Engineer: The target is a flavin reductase family protein from Alphaproteobacteria: MQAPSTRAFRDALGCFATGVTIAATLARDGRPEGLTINSFASVSLDPPLVLFSLDRKARCLDSFQLAHGFAISVLRDDQVELSRAFAARGGPDWNAVAWSRWGQGSPVLRDALAALDCQVHARYDGGDHVILVGKVIKLQHGEGQPLLFYRGRYRRVDGT

The starting minibinder is: MVKLTVEELKEIAEKYSELAEDYTEEILKDLLEFFEEEDFTEEDMIDFFVMSENSSQYGVRAR

Modelled complex:
Amino acid sequence: MQAPSTRAFRDALGCFATGVTIAATLARDGRPEGLTINSFASVSLDPPLVLFSLDRKARCLDSFQLAHGFAISVLRDDQVELSRAFAARGGPDWNAVAWSRWGQGSPVLRDALAALDCQVHARYDGGDHVILVGKVIKLQHGEGQPLLFYRGRYRRVDGT
Amino acid sequence: MVKLTVEELKEIAEKYSELAEDYTEEILKDLLEFFEEEDFTEEDMIDFFVMSENSSQYGVRAR
């Protein structure tokens, strides 16, 4: 039995549309760090748990591995530029981003569609990724439509 | 739609992705076919490379 090719795996996974989020935390020296992810998922209702996976080569890896918390900001369909900024090599200019600290410090984007402030609940080995599970301690949601990523491109919810 | 060579696509990958060394010629040819089939613009290709570093769904790592 042969393992799936990289092409086949990518194509199959690309059929699953996702939202787009910013995962953010504090570096050891207190600087905000964050990156765009689309691996966010719910885990549990009681306790209220969510997860995302983080590439072991990610620029923010060390901060997420040491942090006691992180925040998830779910992006609106009009926030593609924010997604690009947090995904880009070197990360965003945090002085150009509207954000505030929640709880014990995790950065939350002020205009996100939804925000979840998390305490780290667990970390699991995920091969070339680390799986971070967070217990949601505070949340907020607003109005608007989500930014989507589907078959390799940013997409928008088309009305029905 | 922009028609690119493998070399031109590699250059874009190198500019926008820290994983560019993982893009073998074979992977790049496959990506060019995918981008052409899906009618990607250059901006779409940049977004793909940038997101692929942050998403296991679209990773192109050699196995």

Analyst: Every structure and binding effect discussed here is a model prediction, not an experimental finding.

Engineer: Tell me if the binder mutation N54V compromises binding.

Analyst: No, predicted binding is intact. In the binder's third helix, N54 rests against target T36, and valine reaches L35 and A87 as well. A nonpolar side chain suits those neighbours, but the wider contact brings no clear gain. The starting design remains the running best.

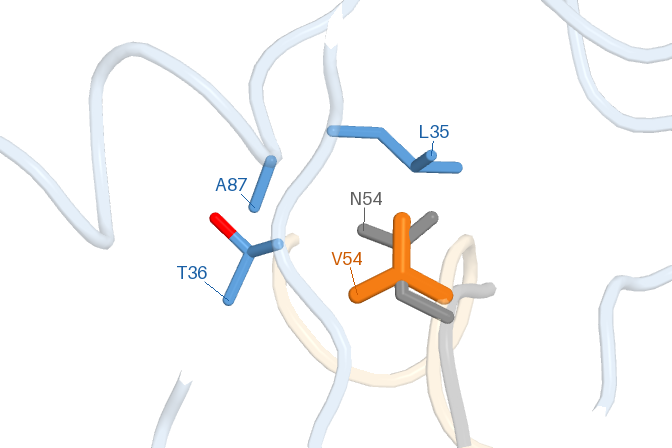
Close-up of N54V with target L35, T36 and A87, showing the old side chain in gray, the new one in orange and target residues in blue. Throughout, dashed lines are the polar contacts of just the one model drawn; the text goes by what most predictions agree on, which may be fewer bonds.

Engineer: How would you characterise the impact of F40V with Y58F on the bound state?

Analyst: The modelled bound state is destabilised, so both are dropped. Binder loop residue F40 lies against target G152 and R153. Binder Y58, in another loop, contacts target R10, G14, F149, R151 and G152, and hydrogen-bonds to the backbone of the last two. The variant cannot be placed reliably, so its contacts are unknown. Losing either the ring at 40 or the hydroxyl at 58 could be responsible.

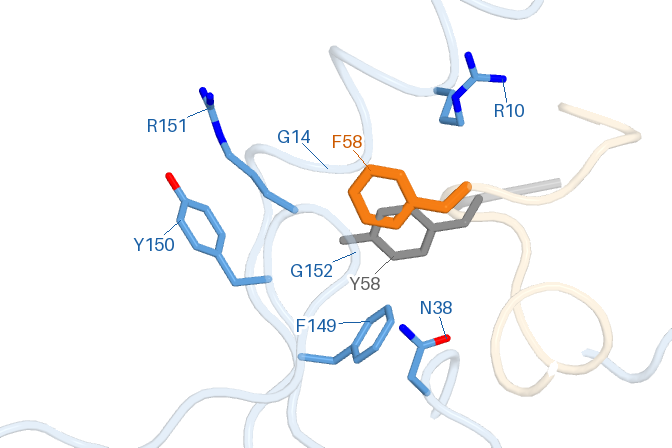
Close-up of Y58F with target R10, G14, F149, R151 and G152.

Engineer: Verdict on D30Y with F40E?

Analyst: Detrimental in the prediction, and neither is kept. D30, in the binder's second helix, forms salt bridges with target R7 and R10, which tyrosine cannot do. F40E puts a charge where a ring covered target G152 and R153. Again the binding pose is uncertain, and the two effects cannot be separated.

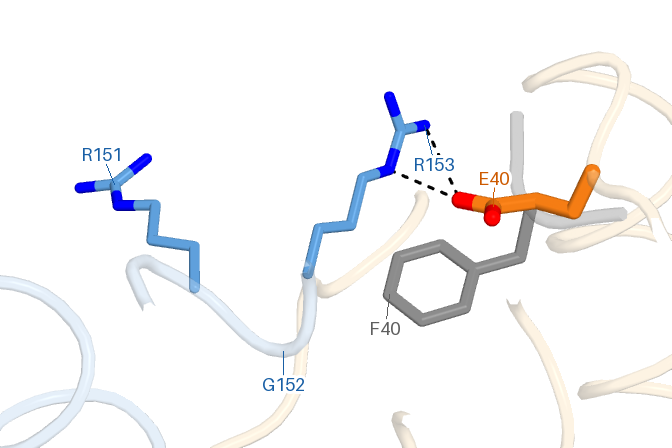
Close-up of F40E with target R151, G152 and R153.

Engineer: True or false: the variant with E18I and D39S binds the target less tightly than the running best does.

Analyst: False; predicted binding is roughly equal. Binder loop residue E18 leans on target R89, and isoleucine does the same while adding K57. Binder position 39 only grazes target R153 as either aspartate or serine. Neither acid seems essential here, and the running best stands.

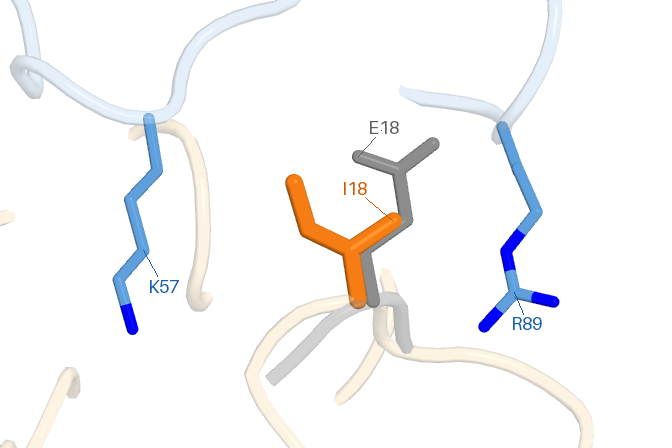
Close-up of E18I with target K57 and R89.

Engineer: Tell me if S56P compromises binding.

Analyst: No, computed binding is about the same. S56, in the loop after the binder's third helix, only skims target L13, S53 and H129, whereas proline settles against H129. Meanwhile, binder N54 loses target T36 and backbone hydrogen bonds shift elsewhere. The changes may offset each other, and this design is not adopted.

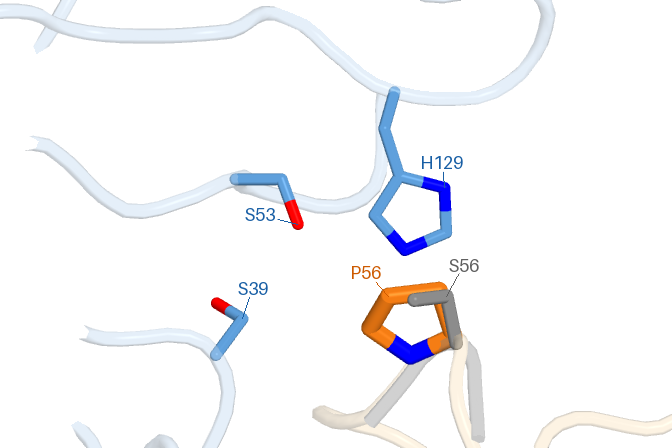
Close-up of S56P with target S39, S53 and H129.

Engineer: How would you characterise the impact of E38D on the bound state?

Analyst: The predicted bound state is essentially unaltered, so E38 stays. This residue ends the binder's second helix and hydrogen-bonds to target R153 through its own backbone. Aspartate keeps that bond, which probably explains why shortening the side chain matters so little.

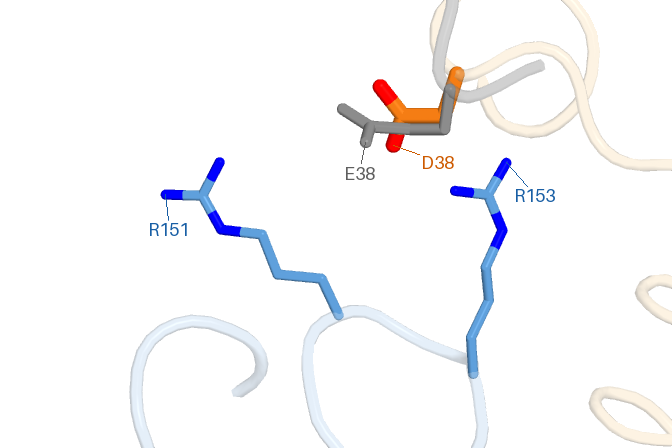
Close-up of E38D with target R151 and R153.

Engineer: Verdict on S55N with R63L?

Analyst: Neutral, as modelled. Binder loop residue S55 hydrogen-bonds to target N38, while asparagine finds no lasting partner. At the binder's tail, R63 hardly reaches target T6, but the leucine's backbone bonds to it. Binder F34 also gains contact with target R10. Gains may balance the loss, and neither mutation is kept.

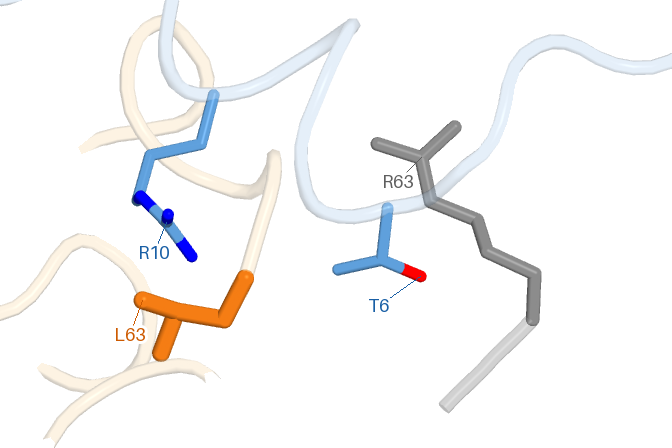
Close-up of R63L with target T6 and R10, the old binder laid onto the new pose.

Engineer: True or false: the variant with V50M and S56P binds less tightly than the running best does.

Analyst: False; it is predicted to bind more tightly and becomes the running best. In the binder's third helix, V50 touches only target A87, whereas the longer, flexible methionine spans R84, A87 and A88. Binder P56 again meets target H129. Since S56P alone changed little, methionine's reach is the likely source of the gain, though it may need the proline alongside it.

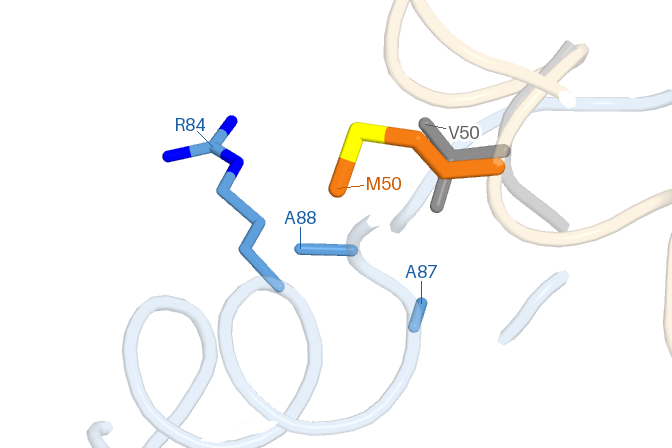
Close-up of V50M with target R84, A87 and A88.

Engineer: Tell me if D30F with D39K compromises binding.

Analyst: No, binding is expected to hold about level. In the running best, binder D30 has only glancing contact with target R7 and R10, and phenylalanine lies against both, as aromatic rings often do with arginine. Binder position 39 stays at the fringe of target R153 despite its reversed charge. Neither mutation is kept, but the result hints that F40E was the costlier half of its pairing with D30Y.

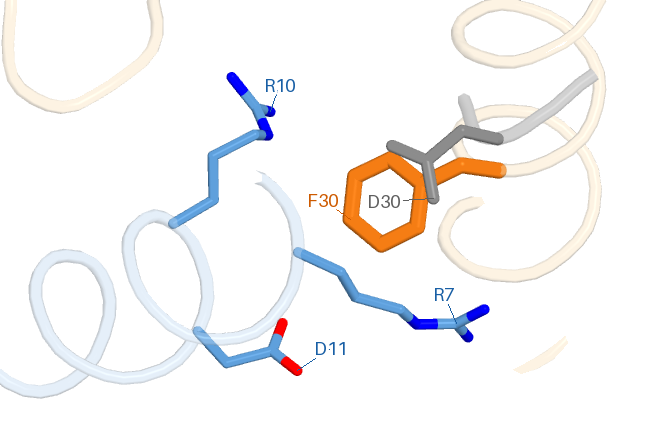
Close-up of D30F with target R7, R10 and D11.

Engineer: How would you characterise the impact of S17V with F34Y on the bound state?

Analyst: The computed bound state is stabilised, and both join the running best. Binder loop position 17 just brushes target R89 before and after. In the second helix, binder F34 is marginal to target R10, D11 and R151, while tyrosine rests against R7. Binder F48 also gains contact with target R10, although binder R61 loses a salt bridge to target D128. Closer packing against the arginines may help, but neither mutation is tested alone.

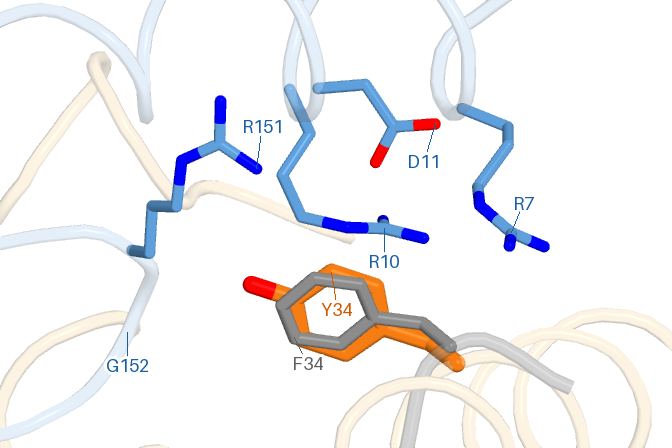
Close-up of F34Y with target R7, R10, D11 and R151.

Engineer: Verdict on M50V with P56S?

Analyst: Strongly detrimental, by prediction, so M50 and P56 stay. Valine at binder position 50 retreats to target A87, giving up R84 and A88, while serine at 56 still touches target H129. Elsewhere, binder M51 loses target V20, and binder Y58 loses its bond to the target's R151 backbone. The M50 and P56 pair appears to help seat this whole stretch of the binder.

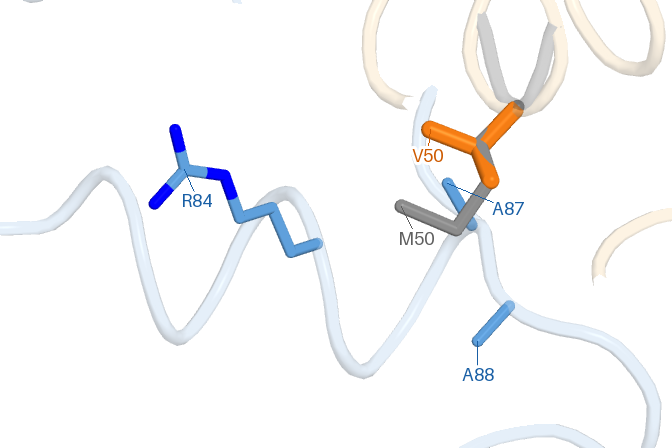
Close-up of M50V with target R84, A87 and A88.

Engineer: True or false: the variant with F40M and Q57R binds less tightly than the running best does.

Analyst: True, it is predicted to bind less tightly and is set aside. Methionine keeps binder F40's contacts with target G152 and R153. Binder loop residue Q57 hydrogen-bonds to target N38 and the backbones of L13 and F16. Arginine lies along L13, F16 and T18 but keeps only the L13 bond. Glutamine's amide, which both donates and accepts hydrogen bonds, may fit better, though losing the ring at 40 could also contribute.

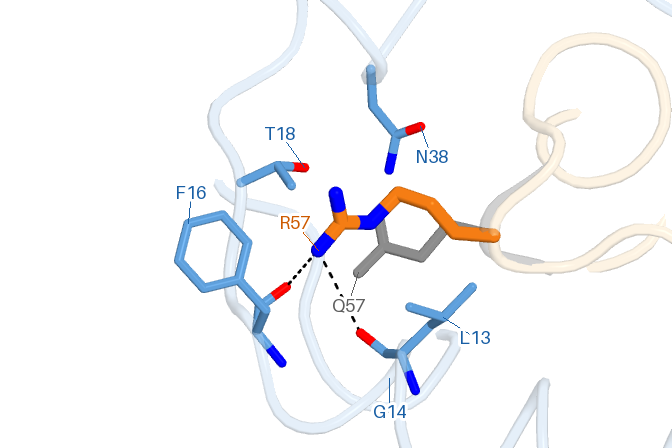
Close-up of Q57R with target L13, F16, T18 and N38.

Engineer: Tell me if L31F with F48M compromises binding.

Analyst: Yes, modelled binding is compromised, and both are discarded. In the binder's second helix, L31 is just within reach of target R10, and phenylalanine makes no persistent contact. In the third, F48 spans target R10 and G152, while methionine retains only G152. Binder R61 also loses its salt bridge to target D55. The missing ring may matter, or the bulkier residue 31 may disturb the binder's own packing.

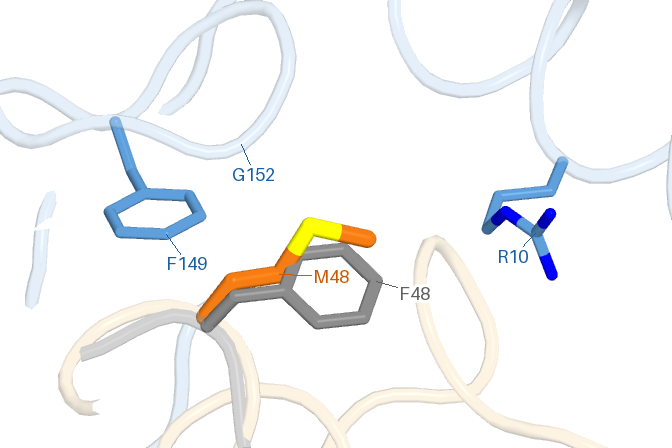
Close-up of F48M with target R10, F149 and G152.

Engineer: How would you characterise the impact of Y16H on the bound state?

Analyst: The bound state is predicted to be largely unaltered, so Y16 stays. It ends the binder's first helix and scarcely meets target R89. With histidine, the two residues form a backbone-to-backbone hydrogen bond. That bond needs no particular side chain and brings no evident advantage.

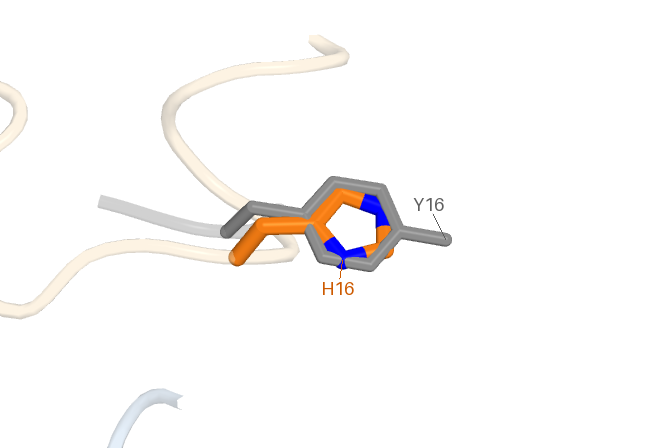
Close-up of Y16H, with no target residue near enough to be drawn.

Engineer: Verdict on V17D with M51I?

Analyst: Predicted to be detrimental, so neither is carried forward. M51, in the binder's third helix, reaches target V20, T36, N38, F149 and Y154. The shorter, branched isoleucine keeps only F149 and Y154, suggesting an underfilled pocket. Aspartate at binder position 17 loses valine's faint contact with target R89, and nearby binder D22 loses its salt bridge to target K57, so either mutation could contribute.

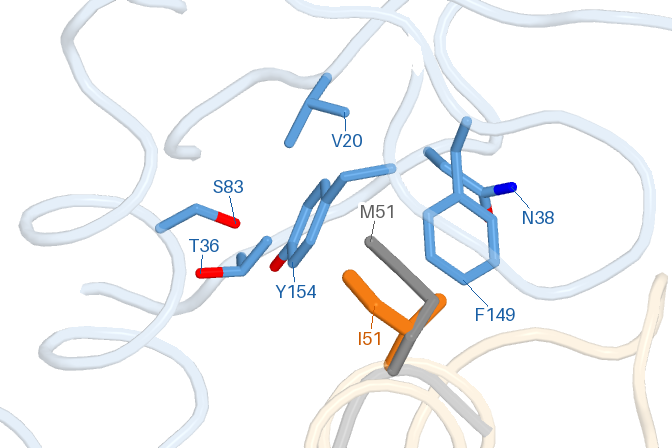
Close-up of M51I with target V20, T36, N38, F149 and Y154.

Engineer: True or false: the variant with E18D and Y58S binds less tightly than the running best does.

Analyst: True, it is predicted to bind far less tightly, and both are rejected. Aspartate at binder position 18 trades a hydrogen bond to the target's G90 backbone for a salt bridge with R89. Serine at 58 gives up tyrosine's packing against target G14, F149, R151 and G152, along with its hydrogen bonds, and merely skims R10 and F149. That is the likelier cause, since position 18 tolerated isoleucine earlier, though Y58S is not tested alone.

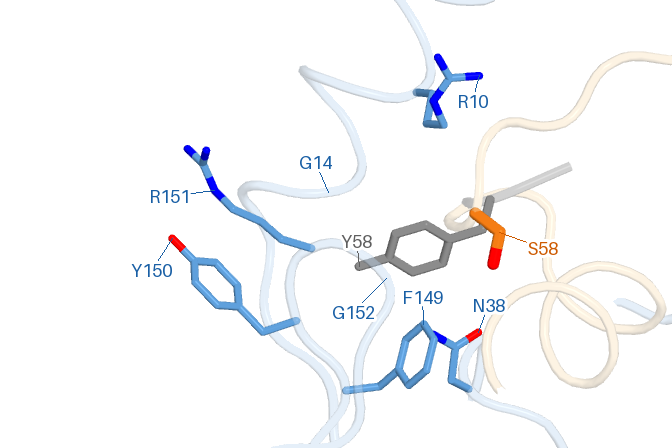
Close-up of Y58S with target R10, G14, F149, R151 and G152.

Engineer: Tell me if E38S compromises binding.

Analyst: No, predicted binding is intact, and the running best is unchanged. Serine preserves the bond from the binder's backbone to target R153, as aspartate did. Neither side-chain length nor charge seems important here.

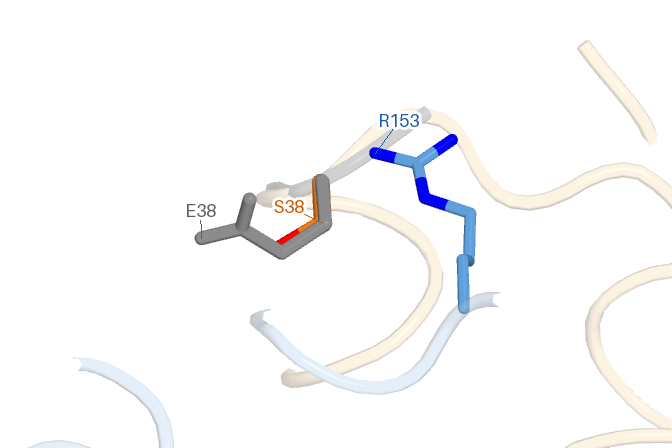
Close-up of E38S with target R153.

Engineer: How would you characterise the impact of G59S on the bound state?

Analyst: The modelled bound state is stabilised, making this the running best. Binder loop residue G59 passes lightly by target T6 and R10, and serine has no consistent target contact, so local contacts don't explain the gain. Elsewhere, binder E18 gains a salt bridge with target R59, and binder Y16 and Y34 bond to the backbones of target R89 and R151, respectively. Serine may act indirectly by restricting a flexible loop.

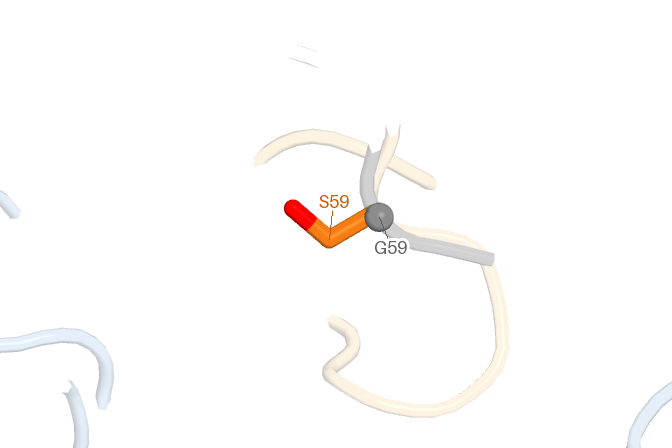
Close-up of G59S, with no target residue near enough to be drawn.

Engineer: Which design is best overall?

Analyst: That last one, which carries S17V, F34Y, V50M, S56P and G59S. Its interface is modelled with confidence, and its predicted binding is far better than the starting design's.

Its sequence is: MVKLTVEELKEIAEKYVELAEDYTEEILKDLLEYFEEEDFTEEDMIDFFMMSENSPQYSVRAR

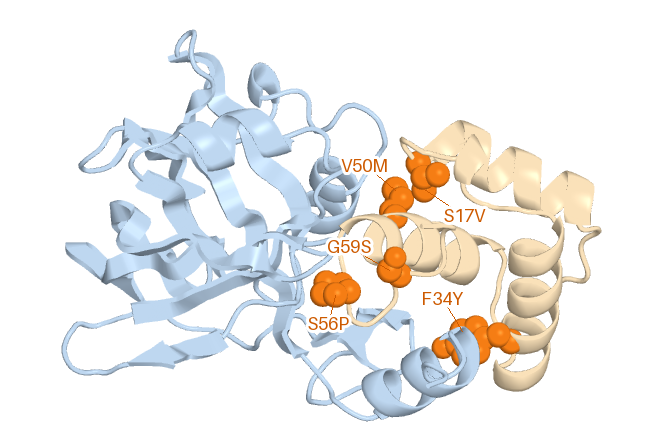
The whole final complex, with the target in pale blue, the binder in pale orange and side chains that differ from the start as orange spheres.

Engineer: What does this target want from a binder?

Analyst: The predictions favor an interface centred on the binder's third helix and the loop after it. They favor long, flexible nonpolar side chains at binder positions 50 and 51: M50 across target R84, A87 and A88, and M51 among target V20, T36, F149 and Y154. In the loop, they favor P56 against target H129 in partnership with M50, an amide at 57 for target N38 and the nearby backbone, tyrosine at 58 beside target F149 to G152, and serine over glycine at 59.

Aromatic rings at binder positions 40 and 48 also appear useful near target G152, and V17 and Y34 are favored as a pair. Around this core, the binder's acidic residues meet target R7, R10, K57, R59, R84 and R153, although binder positions 18, 30, 38 and 39 can each lose their charge in designs with little predicted change.

The predictions argue against shorter, branched residues at 50 and 51, arginine at 57, and replacing F40, F48 or Y58. Those warnings come from paired mutations, so each position's share remains an inference.